# Shaping a minibinder for a Lar family protein

The target is a Lar family restriction alleviation protein from Coriobacteriia. Its site is a mostly helical surface, where hydrophobic and charged side chains lie beside a short stretch of loop.

Target sequence: MSAKTTELKPCPFCGSGNMRYKEAEHAVVCARCKARGSIAPDEEMAIRMWDERAGELKPDSWEKLEEDANLGCRDYCEKHRLEECDYNMRVHMLDRAKKLAGIEEEAQR

Starting binder, 66 residues in three helices: SVFMKFFKKVIKLTLLGVDKEIRILIKEIRKGFDKHLKNNPDDDKDVIIGDRDIMIEIIERVLAKN

All structures and binding changes here are computed, and none has been confirmed by measurement. Each candidate is compared with its parent, the best design so far.

## K12R, L15M and K65N

Up, down or flat: where does binding go after K12R, L15M and K65N?

Prediction: Up.

On binder helix 1, Lys12 only grazes target Glu66, whereas Arg12 forms a salt bridge with it, a plausible source of the gain. Met15 keeps leucine's partners, and on helix 3 the hydrogen bond from position 65 moves from the backbone of target Leu100 to that of Ala101. All three replacements carry forward.

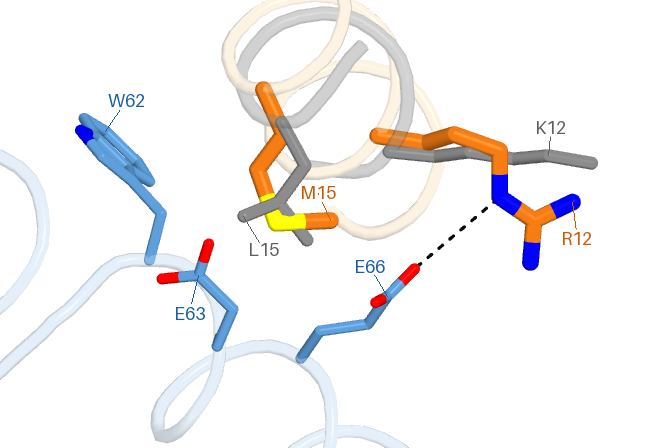
L15M and K12R, with old side chains gray, new ones orange, and target Trp62, Glu63 and Glu66 blue. Here and below, any dashes link polar atoms that lie close in one sampled model; a bond that most other predictions lack is treated as absent in the text.

## M15R, D51N and E57W

Do M15R, D51N and E57W raise, lower or preserve binding?

Prediction: They lower it sharply.

In the parent, Met15 lies against target Trp62, Asp51 pairs with target Arg90, and Glu57 touches target Ile103. Neutral asparagine cannot keep that salt bridge, which may matter, but the candidate cannot be placed reliably on the target.

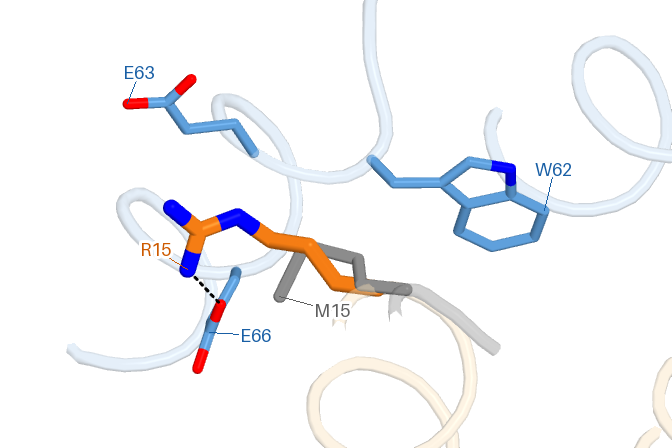
M15R beside target Trp62, Glu63 and Glu66.

## M15G and R61A

With M15G and R61A, would the binder lose grip?

Prediction: Yes, its grip would loosen.

Lacking a side chain, binder Gly15 hardly reaches target Trp62. Ala61 still meets target Ala101 and Ile103 but loses arginine's hydrogen bond to the Gly102 backbone. Either loss could contribute, as could glycine's tendency to destabilize helices.

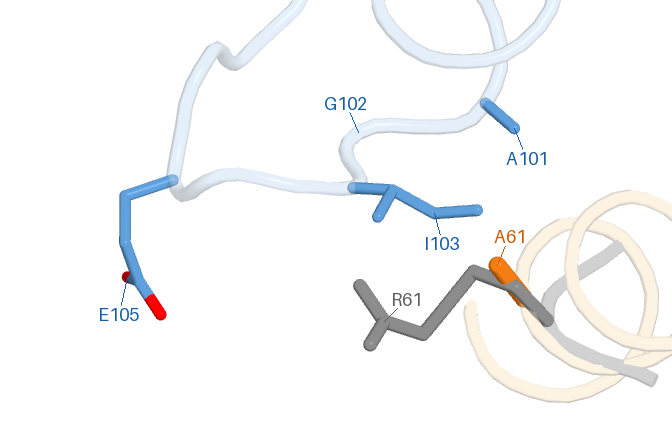
R61A beside target Ala101, Gly102, Ile103 and Glu105.

## F7M, T14V and N66Q

Would F7M, T14V and N66Q make the binder better?

Prediction: Probably not; it looks worse.

Binder Phe7 nestles against target Leu65, Met93, Leu94 and Ala97, which Met7 only brushes. Val14 retains the contact with target Trp62, and binder position 66 has no lasting partner either way, so the missing ring is the likeliest cause.

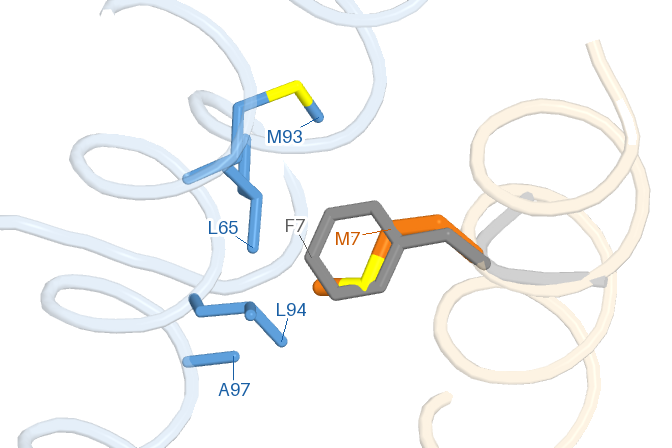
F7M beside target Leu65, Met93, Leu94 and Ala97.

## E57F, I58V and R61E

Do E57F, I58V and R61E impair binding?

Prediction: Yes, severely.

On binder helix 3, Phe57 loses touch with target Ile103, while Glu61 gives up target Ala101 and the Gly102 hydrogen bond. The smaller Val58 still meets target Ala97 and Lys98. Together, the replacements seem to weaken the hold on the target loop.

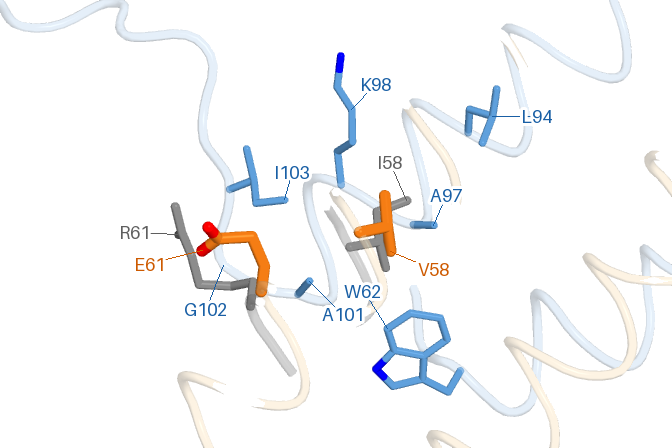
I58V and R61E with nearby target residues, including Ala97, Lys98, Ala101 and Ile103.

## F3R and N65R

Does the binder bind better with F3R and N65R?

Prediction: No, far worse.

The parent's Phe3 rests on target Arg90 and Leu94, and its Asn65 bonds to the backbone of target Ala101. An arginine at position 3 might repel Arg90, though there is no dependable pose to show this.

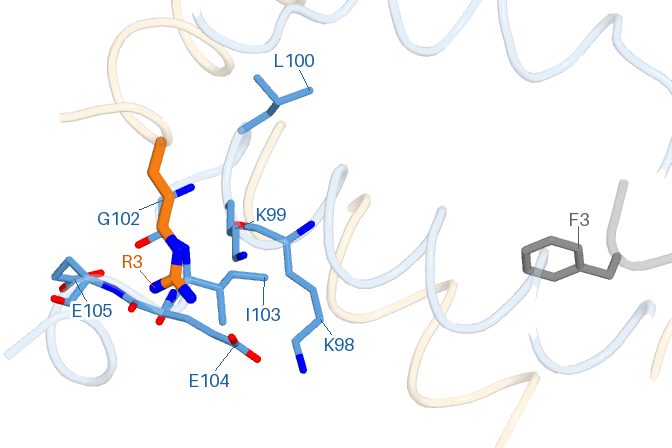
F3R, with the candidate laid onto the parent's pose and target residues including Lys98, Leu100 and Ile103 drawn.

## F7V and V62E

Is binding up, down or flat after F7V and V62E?

Prediction: Down, by a lot.

The new pose is uncertain, so we reason from the parent. Valine is probably too short to cover the hydrophobic patch under binder Phe7, and Glu62 brings a charge where binder Val62 skims target Trp62 and Ala101.

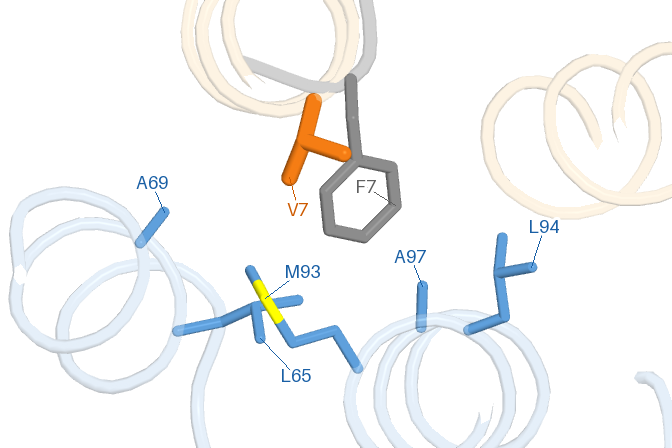
F7V, laid onto the parent's pose, with target Leu65, Ala69, Met93, Leu94 and Ala97.

## F3R, I54V and R61A

Do F3R, I54V and R61A raise, lower or preserve binding?

Prediction: They lower it greatly.

In the parent, Phe3 and Ile54 share target Leu94, while Arg61 holds the target loop. No reliable complex emerges, perhaps because both regions are disturbed at once.

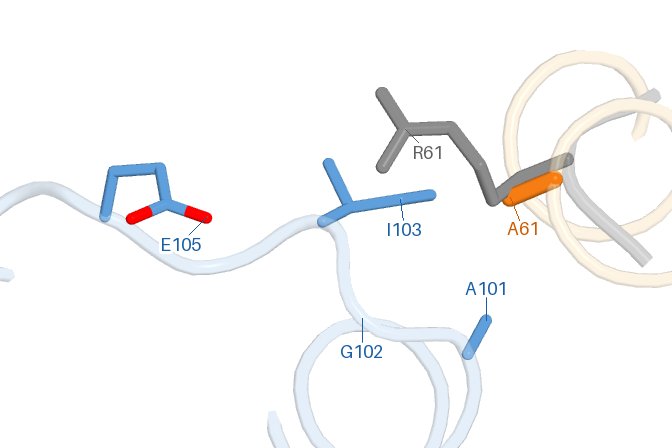
R61A near target Ala101, Gly102, Ile103 and Glu105.

## M15W and R61K

Would a candidate carrying M15W and R61K lose grip?

Prediction: Yes, its grip would loosen greatly.

Tryptophan may be too bulky where binder Met15 meets target Trp62, Glu63 and Glu66. Lysine keeps the charge of binder Arg61 but has a different reach and hydrogen-bonding geometry. Without a trustworthy pose, both explanations remain guesses.

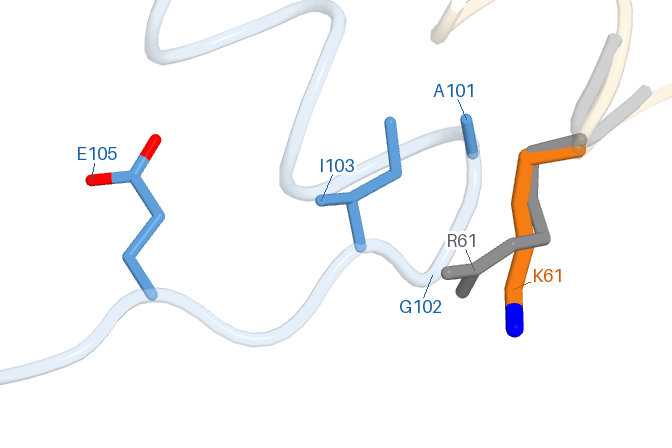
R61K beside target Ala101, Gly102, Ile103 and Glu105.

## E57K and R61N

Would E57K and R61N improve the binder?

Prediction: Probably not; it looks worse.

Both new side chains still touch target Ile103. The short Asn61, however, loses target Ala101 and the Gly102 hydrogen bond, suggesting that arginine's reach is useful.

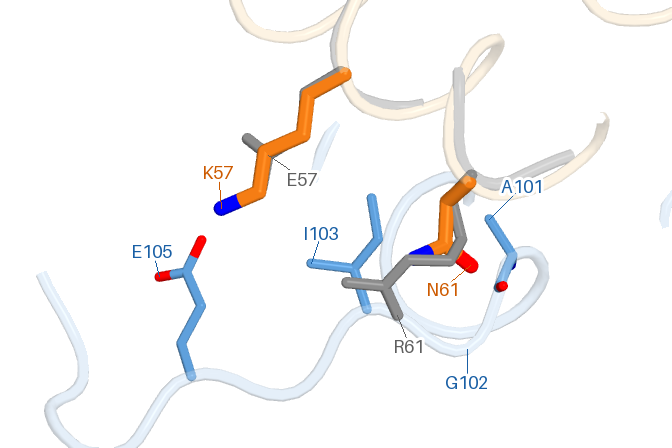
R61N and E57K beside target Ala101, Gly102, Ile103 and Glu105.

## R23K, R30K and K35E

Do R23K, R30K and K35E impair binding?

Prediction: Yes, binding is impaired.

All three sit on binder helix 2, with no persistent target contact before or after. The contacts do not explain this result.

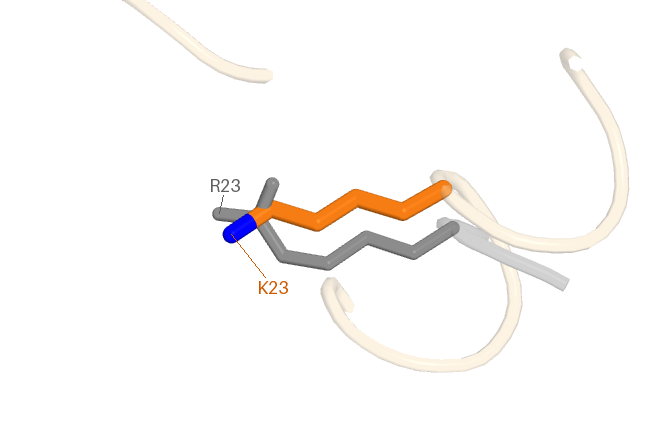
R23K, with no target residue close enough to draw.

## I58W and R61I

Is binding better with I58W and R61I?

Prediction: No, much worse.

Binder Ile58 fits against target Ala97 and Lys98, where tryptophan may lack room. Isoleucine at binder position 61 also has no side-chain donor for target Gly102. The candidate's own contacts are unresolved.

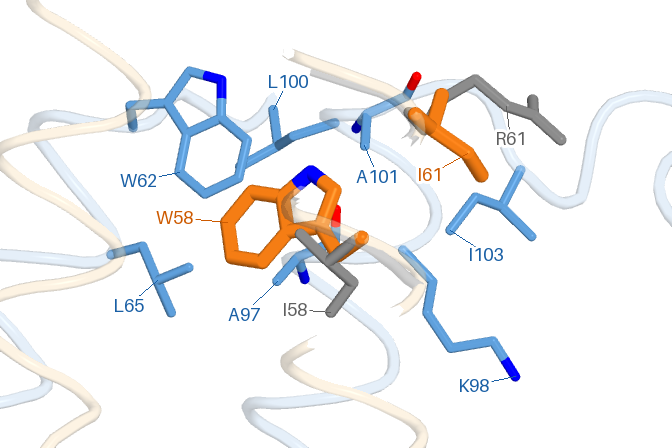
I58W and R61I, laid onto the parent's pose, with target residues including Ala97, Lys98, Ala101 and Ile103.

## I11M, R61N and V62M

Up, down or flat after I11M, R61N and V62M?

Prediction: Binding goes far down.

Binder Ile11 sits against target Trp62, Leu65 and Glu66, and binder Val62 grazes the same tryptophan. Two longer methionines might crowd that area just as Arg61 is lost, but no clear placement supports a firm explanation.

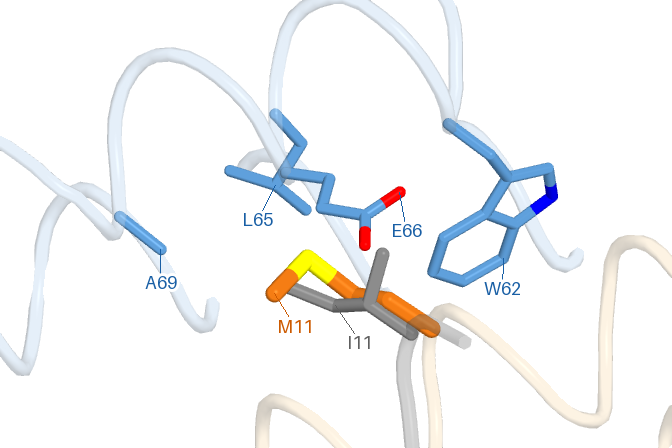
I11M beside target Trp62, Leu65, Glu66 and Ala69.

## M15L and I54S

Do M15L and I54S raise, lower or preserve binding?

Prediction: They raise it.

Binder position 15 returns to leucine and keeps target Trp62, Glu63 and Glu66. Ser54 retains target Leu94 but drops isoleucine's packing against Lys98. A small polar residue may suit that charged neighbor, although these contacts show no obvious gain. Both replacements enter the new parent.

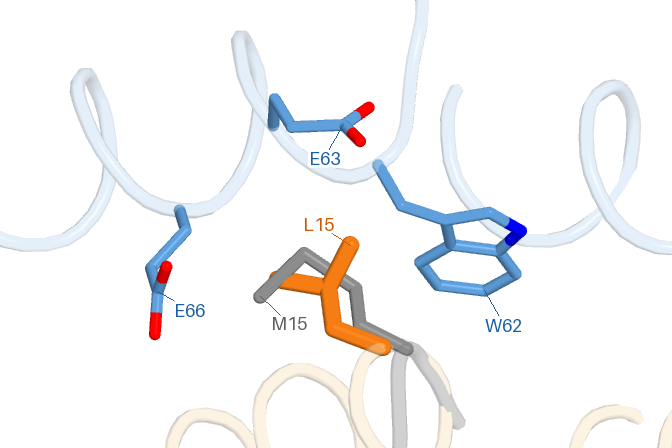
M15L beside target Trp62, Glu63 and Glu66.

## V10L and I22L

With V10L and I22L, would the binder lose grip?

Prediction: No, its grip would tighten.

Binder Val10 has no steady partner, but the longer Leu10 reaches target Trp62. That hydrophobic contact is the likelier contributor, since binder position 22 stays off the interface, though neither replacement is tested alone. Both carry forward.

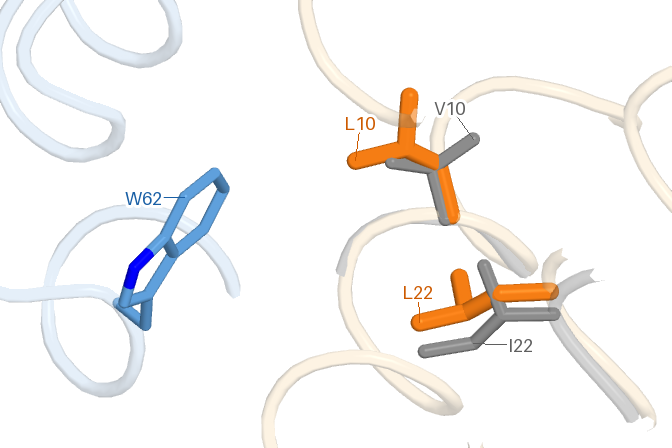
V10L and I22L with target Trp62.

## F7V, V47Q and S54F

Would F7V, V47Q and S54F make the binder better?

Prediction: Probably not; it looks far worse.

Binder Val7 keeps target Met93 and Leu94 but loses Leu65 and Ala97. In this parent Ser54 hydrogen-bonds to target Lys98, and Phe54 trades that bond for packing. A new hydrogen bond from Gln47 to target Tyr87 apparently cannot compensate.

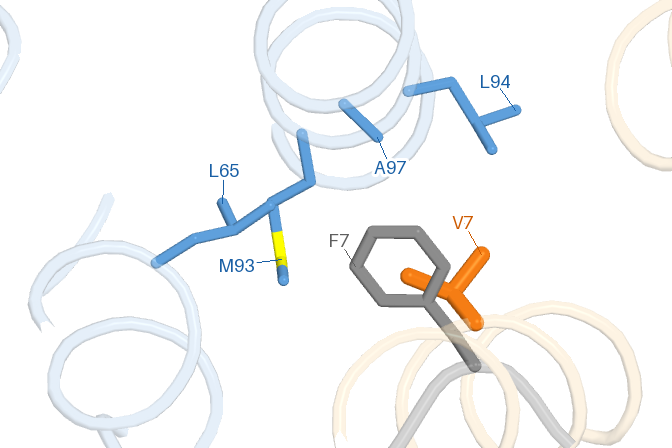
F7V beside target Leu65, Met93, Leu94 and Ala97.

## I58F and N65W

Do I58F and N65W impair binding?

Prediction: Yes, severely.

Binder Phe58 adds a contact with target Ala101, while Trp65 loses the hydrogen bond to that residue's backbone. Elsewhere some contacts form, but binder Leu10, Leu15 and Ser54 part from target Trp62, Glu66 and Leu94, respectively. The added bulk may shift the whole binder.

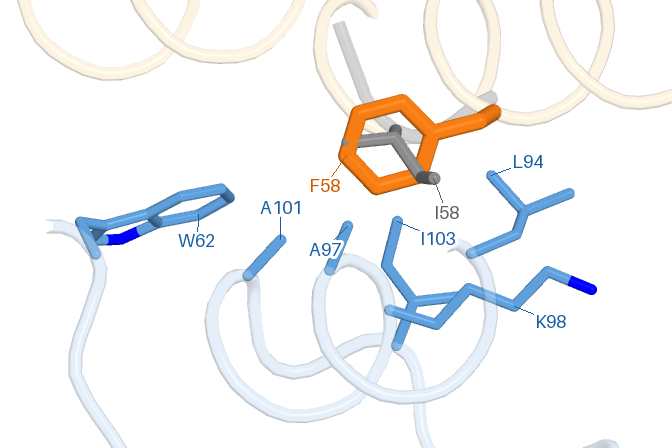
I58F with target Trp62, Leu94, Ala97, Lys98, Ala101 and Ile103.

## What does this target want?

The best design is the candidate made with V10L and I22L. It differs from the start by V10L, K12R, I22L, I54S and K65N, and is predicted to bind far better, with a confidently modelled interface.

Final sequence: SVFMKFFKKLIRLTLLGVDKELRILIKEIRKGFDKHLKNNPDDDKDVIIGDRDSMIEIIERVLANN

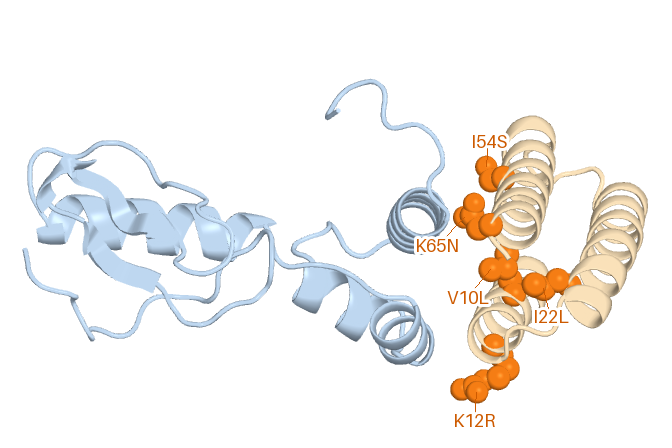
The final complex, with the target pale blue, the binder pale orange and side chains that differ from the start as orange spheres.

On binder helix 1, the predictions favor aromatic Phe3 against target Arg90 and Leu94, and Phe7 across target Leu65, Met93, Leu94 and Ala97. Aliphatic Leu10, Ile11 and Leu15 gather around target Trp62, while Arg12 pairs with target Glu66.

On binder helix 3, they favor acidic Asp51 opposite target Arg90, small polar Ser54 by target Lys98, and medium-sized Ile58 on target Ala97. Arg61 and Asn65 supply hydrogen bonds to the target backbone at Gly102 and Ala101.

The predictions disfavor candidates that remove either phenylalanine, replace Arg61 even with lysine, put an aromatic ring at binder position 58, or put glycine, arginine or tryptophan at binder position 15. Because replacements always come in groups, each of these preferences is an inference from combinations.